# A nanobody interface on the B5 domain of phenylalanine–tRNA ligase

The starting design was a nanobody that laid all three CDR loops against a mostly helical surface of its target, the B5 domain of the phenylalanine–tRNA ligase beta subunit from Mycoplasmoides gallisepticum.

Target sequence: EYHQQVKVNYDKIRSLLGSMNYLPDAMIQKSLTDLGFLVEDDLVYVPSYRNDIYNWQDLVEELLKILNINLFQP

Starting nanobody: QVQLQESGGGLVQAGGSLRLSCAASGITSSYPTWAWYRQTPGKQRERIAIILFIGRTEYVDSVKGRFTISRDDAKNTMYLQMNSLIPEDTAVYYCNLKALTLDDVEDFWGRGTQVTVSS

Co-folded model of the target and the binder:
């Protein structure tokens, strides 16, 4: 059950990742699906139990937290 | 409207140190990325240090170990501590702030501050 859909821009997401600005769409999408979102190309559907996520800003802030765990560098 | 002001530039002898500041005013958004760039005449502006939303820092090889980027969220101010300066560090230094809005990422730039390193 989903309460919101959010359109995302993958290039703009990558612009926030520093040296990882080449991250493929598929890896960003995998991070989103791992968080419980349904992803169809550039549309991201927010599960009804996520009352804290309604817009692009909410979504990207959450995404950046999980990408930090996955993008640790030596 | 967000405005960025750099300060702390100037003339310094090789081996010396400078601390640059970038004060942000008019902040109304989340700012996931803060960065320092520099530019010499006739060359493209180069990002030399960045703080990501998560606090992770990254540096280009030419400044690693000599420069340290930091920020003070309470003052909305970013810093660049520049040690062991060499003449090749001579450039105009710009601060950059990326704002995360409801549907976009917006870039804000300072006017720049000159750093000149004499031999």
């Amino acid at each position: 059950e989903y309460h919101q859909q959010v359109k995302v821009n993958y290039d703009k997401i990558r612009s926030l990742l520093g040296s990882m600005n080449y991250l493929p769409d598929a890896m960003i999408q995998k991070s989103l699906t791992d968080l419980g979102f349904l992803v169809e190309d550039d549309l991201v559907y927010v599960p009804s139990y996520r009352n804290d996520i309604y817009n692009w800003q909410d979504l990207v802030e959450e995404l950046l937290k999980i990408l930090n765990i996955n993008l640790f560098q030596p | 409207q967000v405005q960025l002001q750099e300060s702390g530039g100037g003339l310094v002898q090789a081996g010396g140190s400078l601390r640059l500041s970038c004060a942000a005013s008019g902040i109304t958004s989340s700012y996931p990325t803060w960065a320092w760039y520099r530019q010499t005449p006739g060359k493209q502006r180069e990002r030399i240090a960045i703080i990501l939303f998560i606090g992770r820092t990254e540096y280009v090889d030419s400044v690693k170990g000599r420069f340290t980027i930091s920020r003070d969220d309470a003052k909305n101010t970013m810093y660049l501590q520049m040690n062991s300066l060499i003449p090749e560090d001579t450039a105009v230094y710009y601060c950059n702030l990326k704002a995360l809005t409801l549907d976009d990422v917006e870039d804000f730039w300072g006017r720049g501050t000159q750093v000149t390193v004499s031999s």

Residues were numbered sequentially along each chain, without an antibody numbering scheme. CDR1 touched target Leu16 and Glu61. CDR2 stretched from target Leu17 and Ser19 to Leu64, Asn68 and Phe72, while CDR3 covered target Lys12, Ser15, Leu16, Trp56, Gln57 and Val60.

All structures were predicted, and changes in binding were judged by a computed score rather than by experiment. Each variant carried one replacement in the nanobody and was compared with the reference, the best design up to that point.

## Around target Leu16 and Ser19

Glu58Tyr, in CDR2, was inferior by the score. The glutamate had packed against the loop residue Ser19 of the target and hydrogen-bonded to it, including to its backbone. The variant could not be placed reliably, but a rigid ring presumably could not reproduce the carboxylate's bonds.

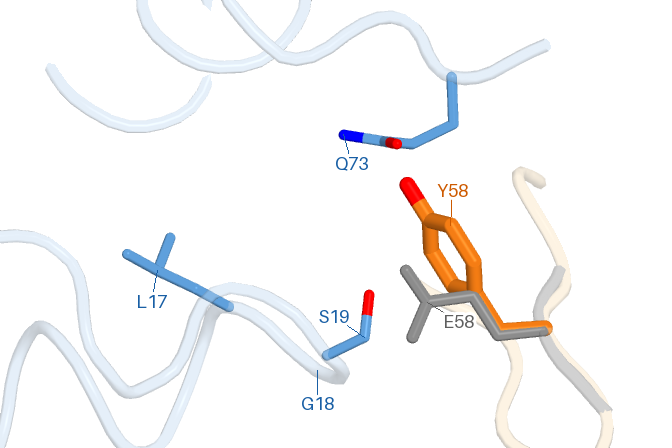
Glu58Tyr overlaid on the reference pose near target Leu17, Gly18, Ser19 and Gln73, with the old side chain gray, the new one orange and target residues blue. Only one of the repeated predictions is pictured each time, with dashes for its possible hydrogen bonds; the text follows the consensus of the predictions, so the two can differ.

Thr33Asn, in CDR1, left predicted affinity essentially unchanged. Threonine had only grazed target Leu16, whereas asparagine hydrogen-bonded to its backbone. Binder Pro32 and Leu52 lost their packing on target Leu16 and Leu17, respectively, which may have offset the new bond.

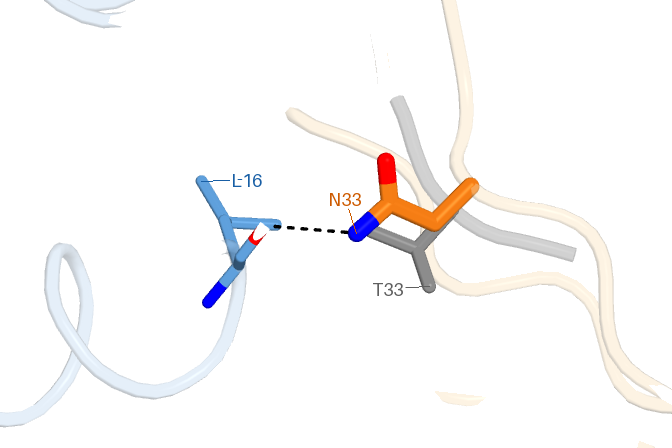
Thr33Asn beside target Leu16.

With Glu58Gln, predicted affinity decreased. The amide left target Ser19 to pack on Met20 and bond to its backbone. Contacts also shifted elsewhere: binder Tyr31 and Thr33 gained some, while Ser30, Pro32 and Lys98 lost some. Since glutamine matches glutamate in length, the carboxylate itself seemed to matter.

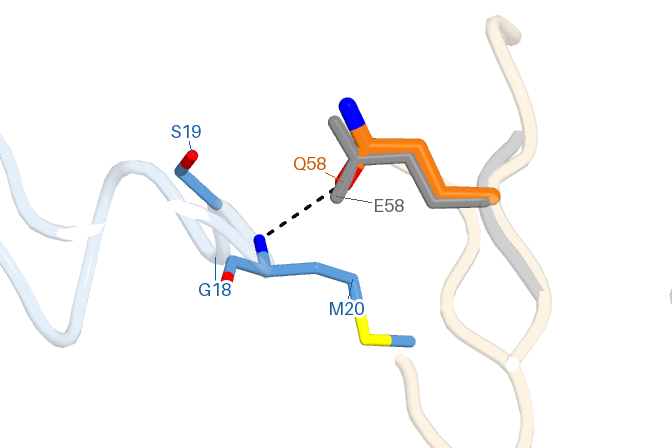
Glu58Gln near target Gly18, Ser19 and Met20, with the old binder overlaid on the new pose.

Thr33Val scored level with the reference. Exchanging a hydroxyl for a methyl group turned a marginal touch on target Leu16 into hydrophobic packing, apparently too small a change to register.

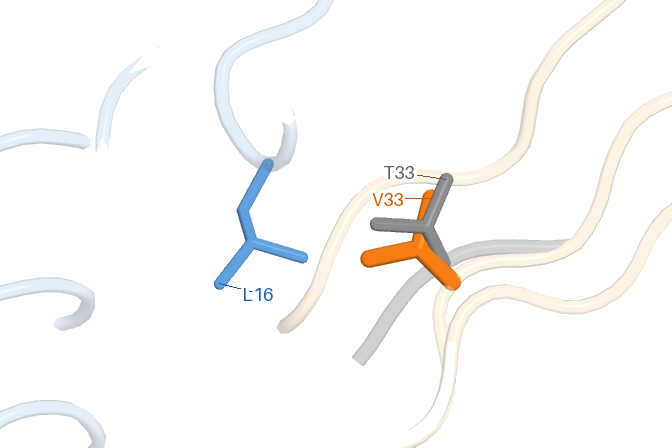
Thr33Val against target Leu16.

## CDR3 on the target helices

Leu100Ile made no appreciable difference to predicted affinity. Leucine had packed on target Trp56, Gln57 and Val60, and its isomer kept the last two while exchanging Trp56 for Leu16. CDR1 contacts shifted too, but either aliphatic shape seemed to suit this largely hydrophobic patch.

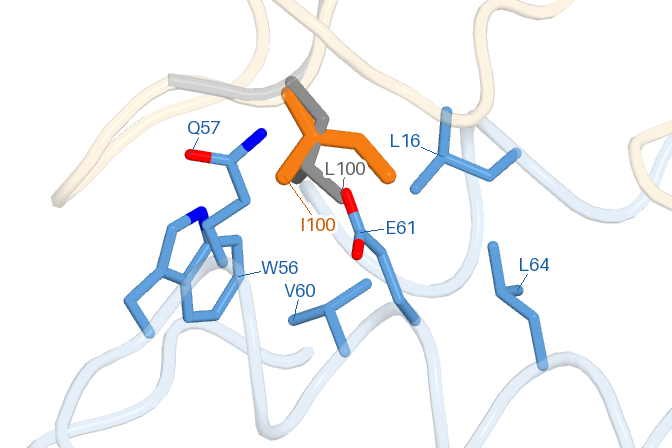
Leu100Ile among target Leu16, Trp56, Gln57 and Val60.

Asp104Tyr was far inferior by the score. Aspartate had formed a salt bridge with target Lys12, while its own backbone hydrogen-bonded to target Trp56. No dependable pose emerged, plausibly because tyrosine removed the charge pairing and added considerable bulk.

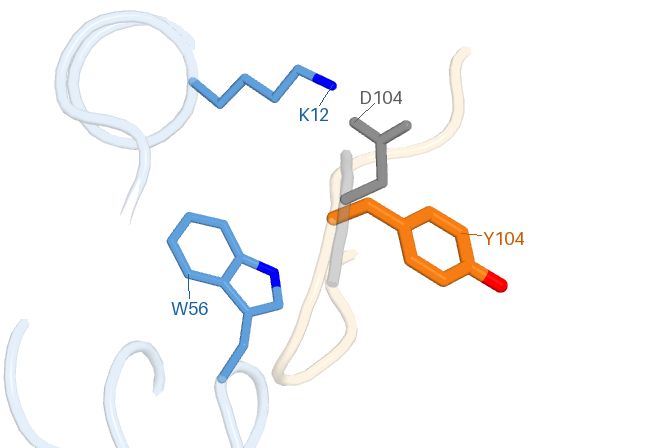
Asp104Tyr overlaid on the reference pose beside target Lys12 and Trp56.

Predicted affinity fell sharply with Lys98His. Lysine had lain against target Ser15 and Leu16, near the end of a helix, where exposed backbone carbonyls often favor a positive group. Histidine is shorter and mostly neutral, which might explain why the complex became uncertain.

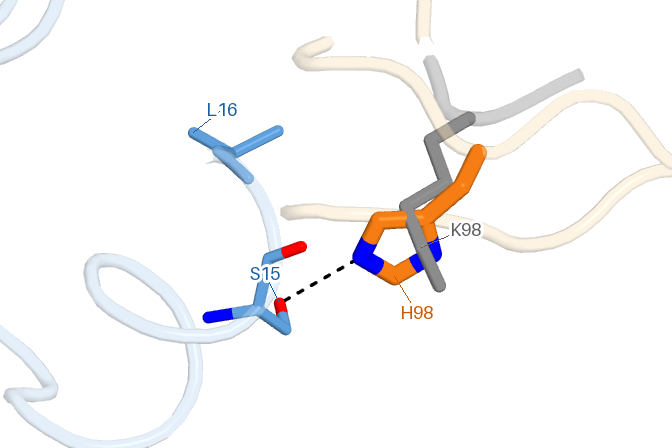
Lys98His near target Ser15 and Leu16.

Lys98Arg, at the same position, was comparable to the reference. Arginine preserved the packing on target Ser15 and Leu16 and added a hydrogen bond to the Ser15 backbone. A long, positive side chain appeared sufficient, with no evident benefit from the extra bond.

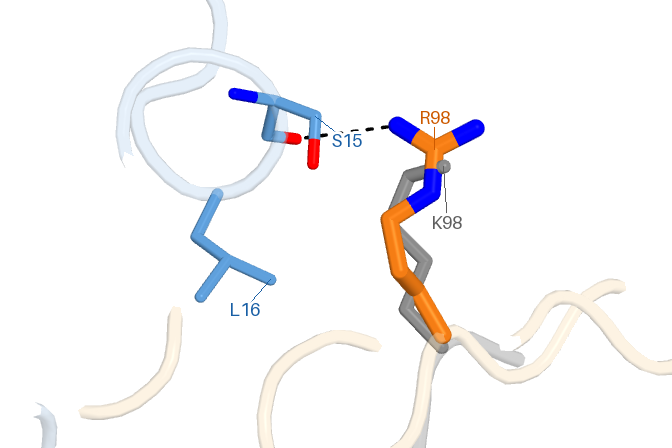
Lys98Arg near target Ser15 and Leu16.

## Center and edges of the CDR2 and CDR3 contacts

Ile54Ser, in CDR2, had little effect on the score. Serine packed on target Asn68 just as isoleucine had, suggesting that this polar neighbor did not require a large hydrophobic partner.

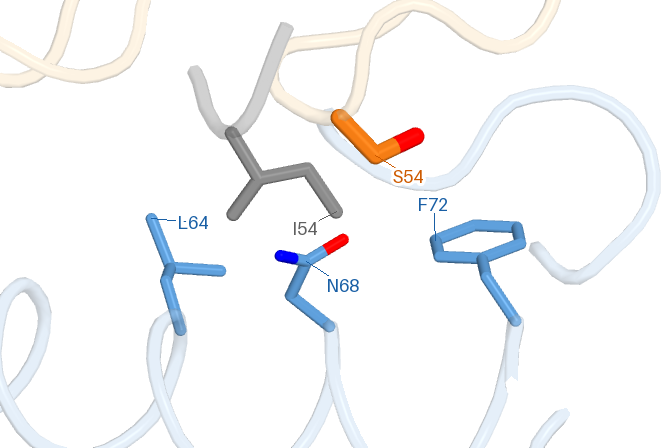
Ile54Ser near target Leu64, Asn68 and Phe72.

Leu102Asn, in CDR3, lowered predicted affinity. Leucine had merely brushed target Asn55, Trp56 and Gln57, yet the variant had no well-defined placement. Such light contacts did not explain the loss, and an effect on loop shape was only a possibility.

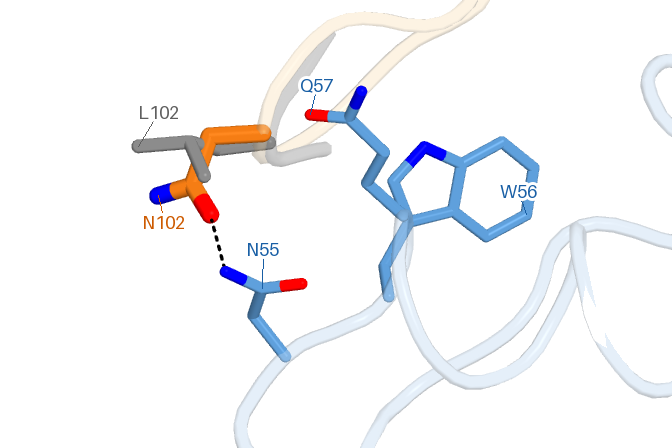
Leu102Asn near target Asn55, Trp56 and Gln57.

Leu100Tyr proved greatly inferior by the score and gave no trustworthy pose. The patch formed by target Trp56, Gln57 and Val60 had accepted both leucine and isoleucine, so the larger ring and its polar tip probably did not fit.

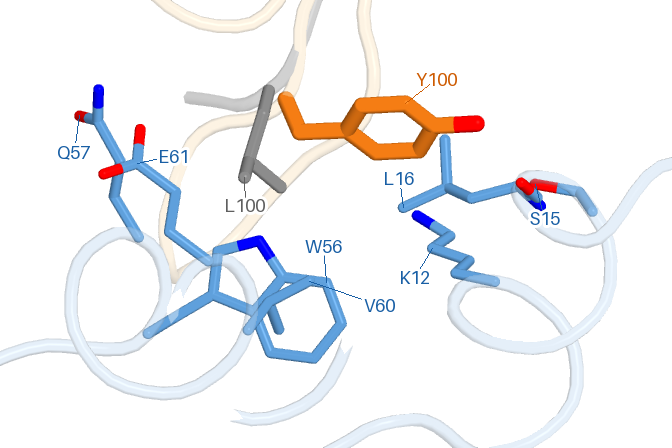
Leu100Tyr overlaid on the reference pose among target Leu16, Trp56, Gln57 and Val60.

Leu52Arg, in CDR2, caused a large decrease in predicted affinity. Leucine had rested on target Leu17 in a simple hydrophobic pairing. Although the variant's position was unresolved, a long, charged side chain would likely be costly to bury there.

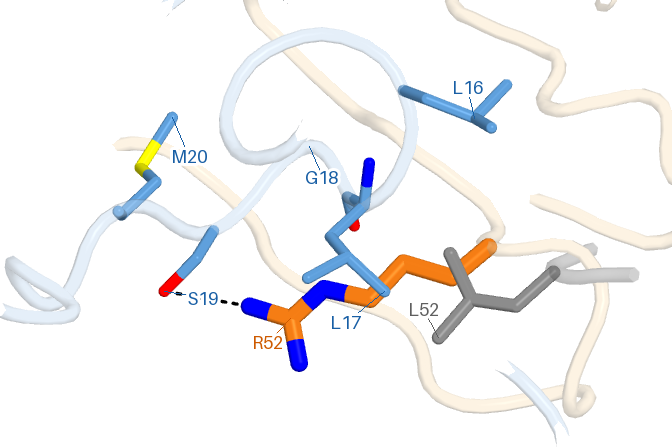
Leu52Arg near target Leu16, Leu17, Gly18 and Ser19.

Lys98Asp also scored far below the reference, with no reliable model of the complex. Aspartate shortened the side chain facing target Ser15 and Leu16 and reversed its charge. Together with histidine and arginine, it suggested a need for reach, positive charge or both.

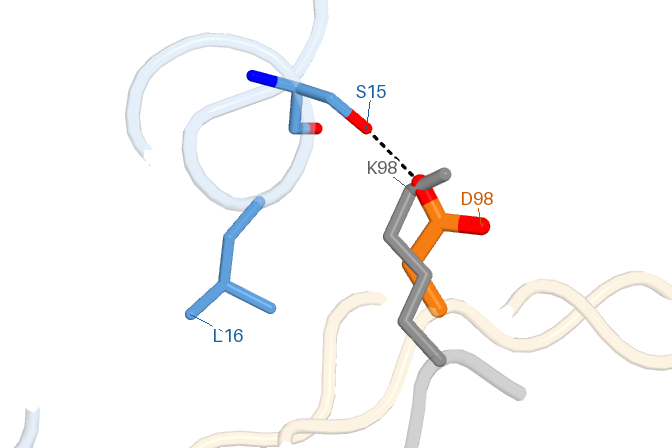
Lys98Asp near target Ser15 and Leu16.

Ile54Asp was inferior by the score. Packing on target Asn68 dwindled to a faint touch, while binder Tyr31 gained contact with target Glu61 and binder Pro32 lost target Leu16. Serine had kept the Asn68 contact, so its weakening here may have contributed.

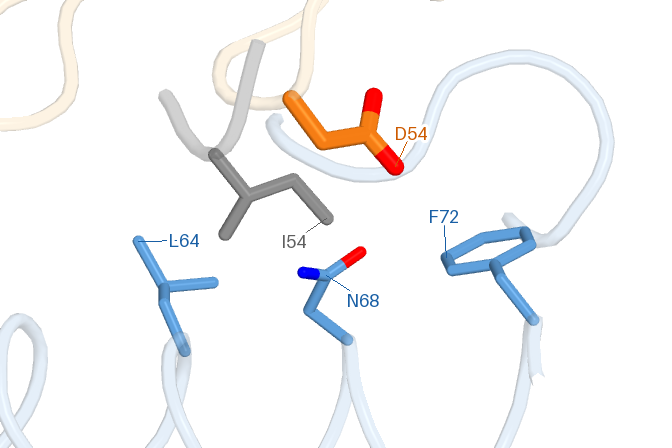
Ile54Asp near target Leu64, Asn68 and Phe72.

## CDR1 and the neighboring loops

Pro32Asn, in CDR1, increased predicted affinity. Proline had packed on target Leu16, which asparagine scarcely reached. However, binder Thr28 now hydrogen-bonded to target Gln57, and binder Ser29 packed on Gln57 and bonded to target Glu61. Binder Ser30 gave up its bond to Glu61, and binder Lys98 its packing on Leu16. Removing proline's backbone constraint probably let the loop settle differently. This variant became the reference.

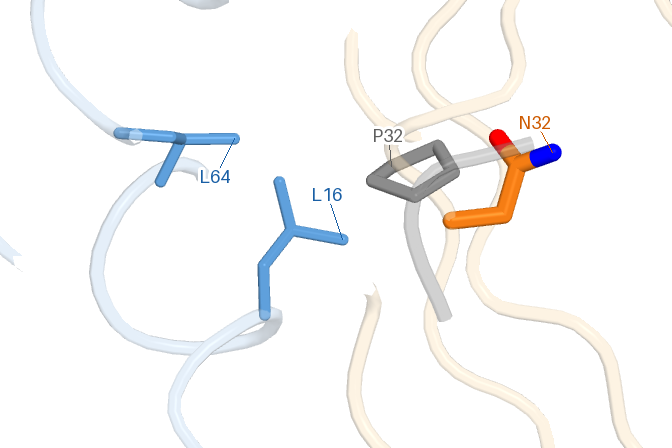
Pro32Asn near target Leu16 and Leu64.

On this new background, Glu58Ser decreased predicted affinity. Glutamate had packed on target Gly18 and Ser19 and hydrogen-bonded to the latter, but serine, presumably too short, made no stable contact. Packing on target Leu16 also passed from binder Thr33 to binder Leu100.

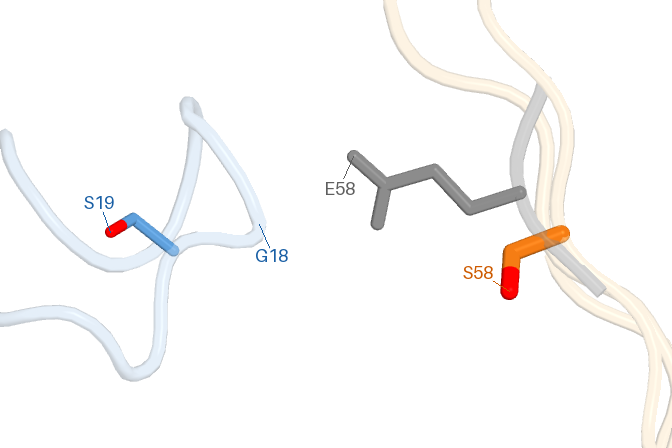
Glu58Ser near target Gly18 and Ser19.

Thr33Asp was much inferior by the score and left the binding pose uncertain. In the current reference, threonine both packed on target Leu16 and hydrogen-bonded to its backbone. Neutral asparagine and valine had been tolerated, albeit before Pro32Asn, so negative charge beside this hydrophobic residue was the likely problem.

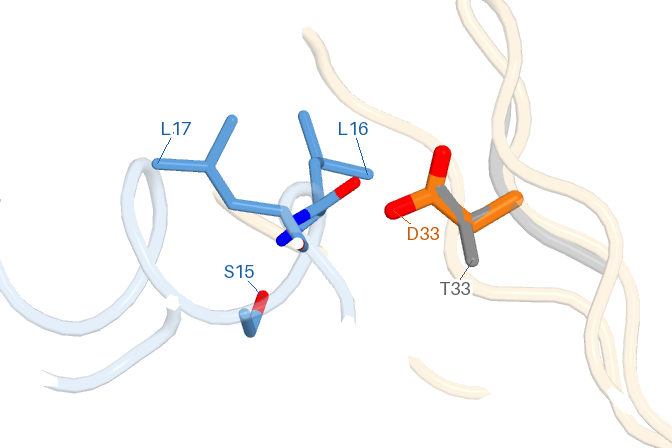
Thr33Asp overlaid on the reference pose near target Ser15, Leu16 and Leu17.

With Thr101Tyr, in CDR3, predicted affinity dropped steeply. Threonine had hydrogen-bonded to target Gln57 through its own backbone, which tyrosine could also do in principle. The contact alone thus did not explain the result. The ring may have crowded or reshaped the loop, but no credible pose was available to show this.

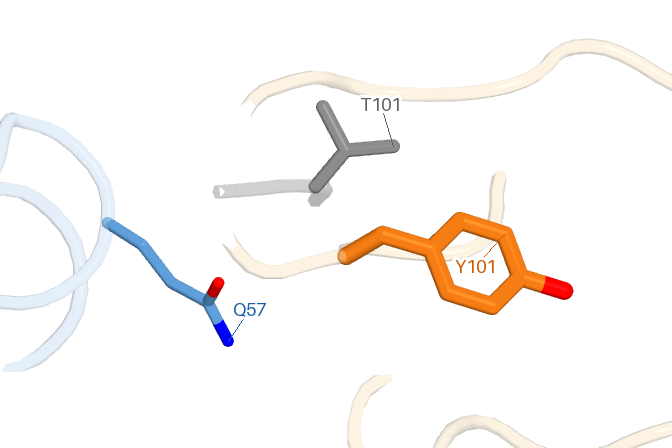
Thr101Tyr near target Gln57.

Ile54Asp, now tested alongside Asn32, was superior by the score and became the reference. Isoleucine had packed on target Asn68 and Phe72 in this background, and aspartate retained only Asn68, so the contacts offered no clear reason for the gain. The same replacement had been inferior alongside Pro32, where it hardly reached Asn68. Its effect therefore appeared to depend on how CDR1 sat.

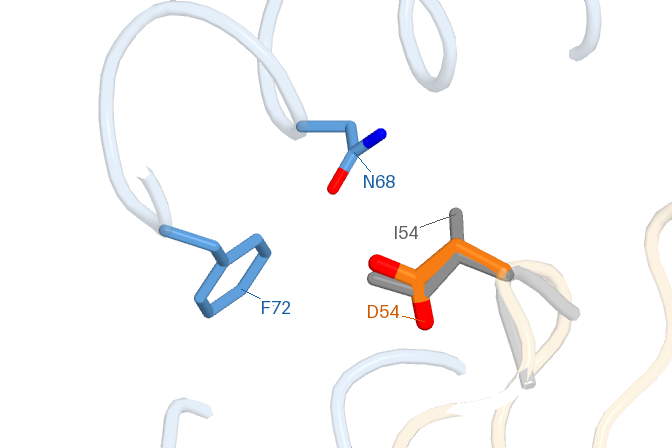
Ile54Asp near target Asn68 and Phe72.

## The interface as a whole

The best design carried Pro32Asn and Ile54Asp. It was far superior to the starting nanobody by the score, although its interface was predicted with only moderate confidence.

Final nanobody: QVQLQESGGGLVQAGGSLRLSCAASGITSSYNTWAWYRQTPGKQRERIAIILFDGRTEYVDSVKGRFTISRDDAKNTMYLQMNSLIPEDTAVYYCNLKALTLDDVEDFWGRGTQVTVSS

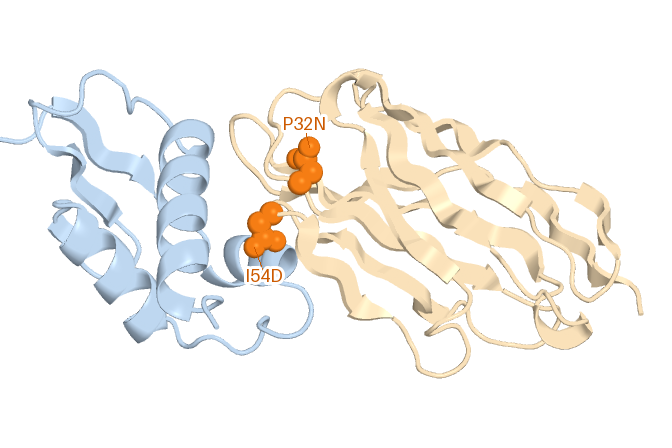
The final complex, with the target pale blue, the binder pale orange and the side chains that differ from the start shown as orange spheres.

The predictions favored a hydrophobic center bordered by specific polar contacts. The center took binder Leu52 against target Leu17, and leucine or isoleucine at binder position 100 against target Gln57 and Val60. Binder Tyr31, Phe53 and Val105 added packing, though they were never varied. Around the center, the favored choices were Glu58 for target Ser19, Asp104 for target Lys12, and lysine or arginine at position 98 for target Ser15.

In CDR1, the predictions preferred asparagine to proline at position 32, with binder Thr28 and Ser29 reaching target Gln57 and Glu61, and a small neutral residue at 33. Aspartate at 54, facing target Asn68, was favored only together with Asn32. They argued against tyrosine at 58, 100, 101 or 104, arginine at 52, aspartate at 33 or 98, histidine at 98, glutamine or serine at 58, and asparagine at 102.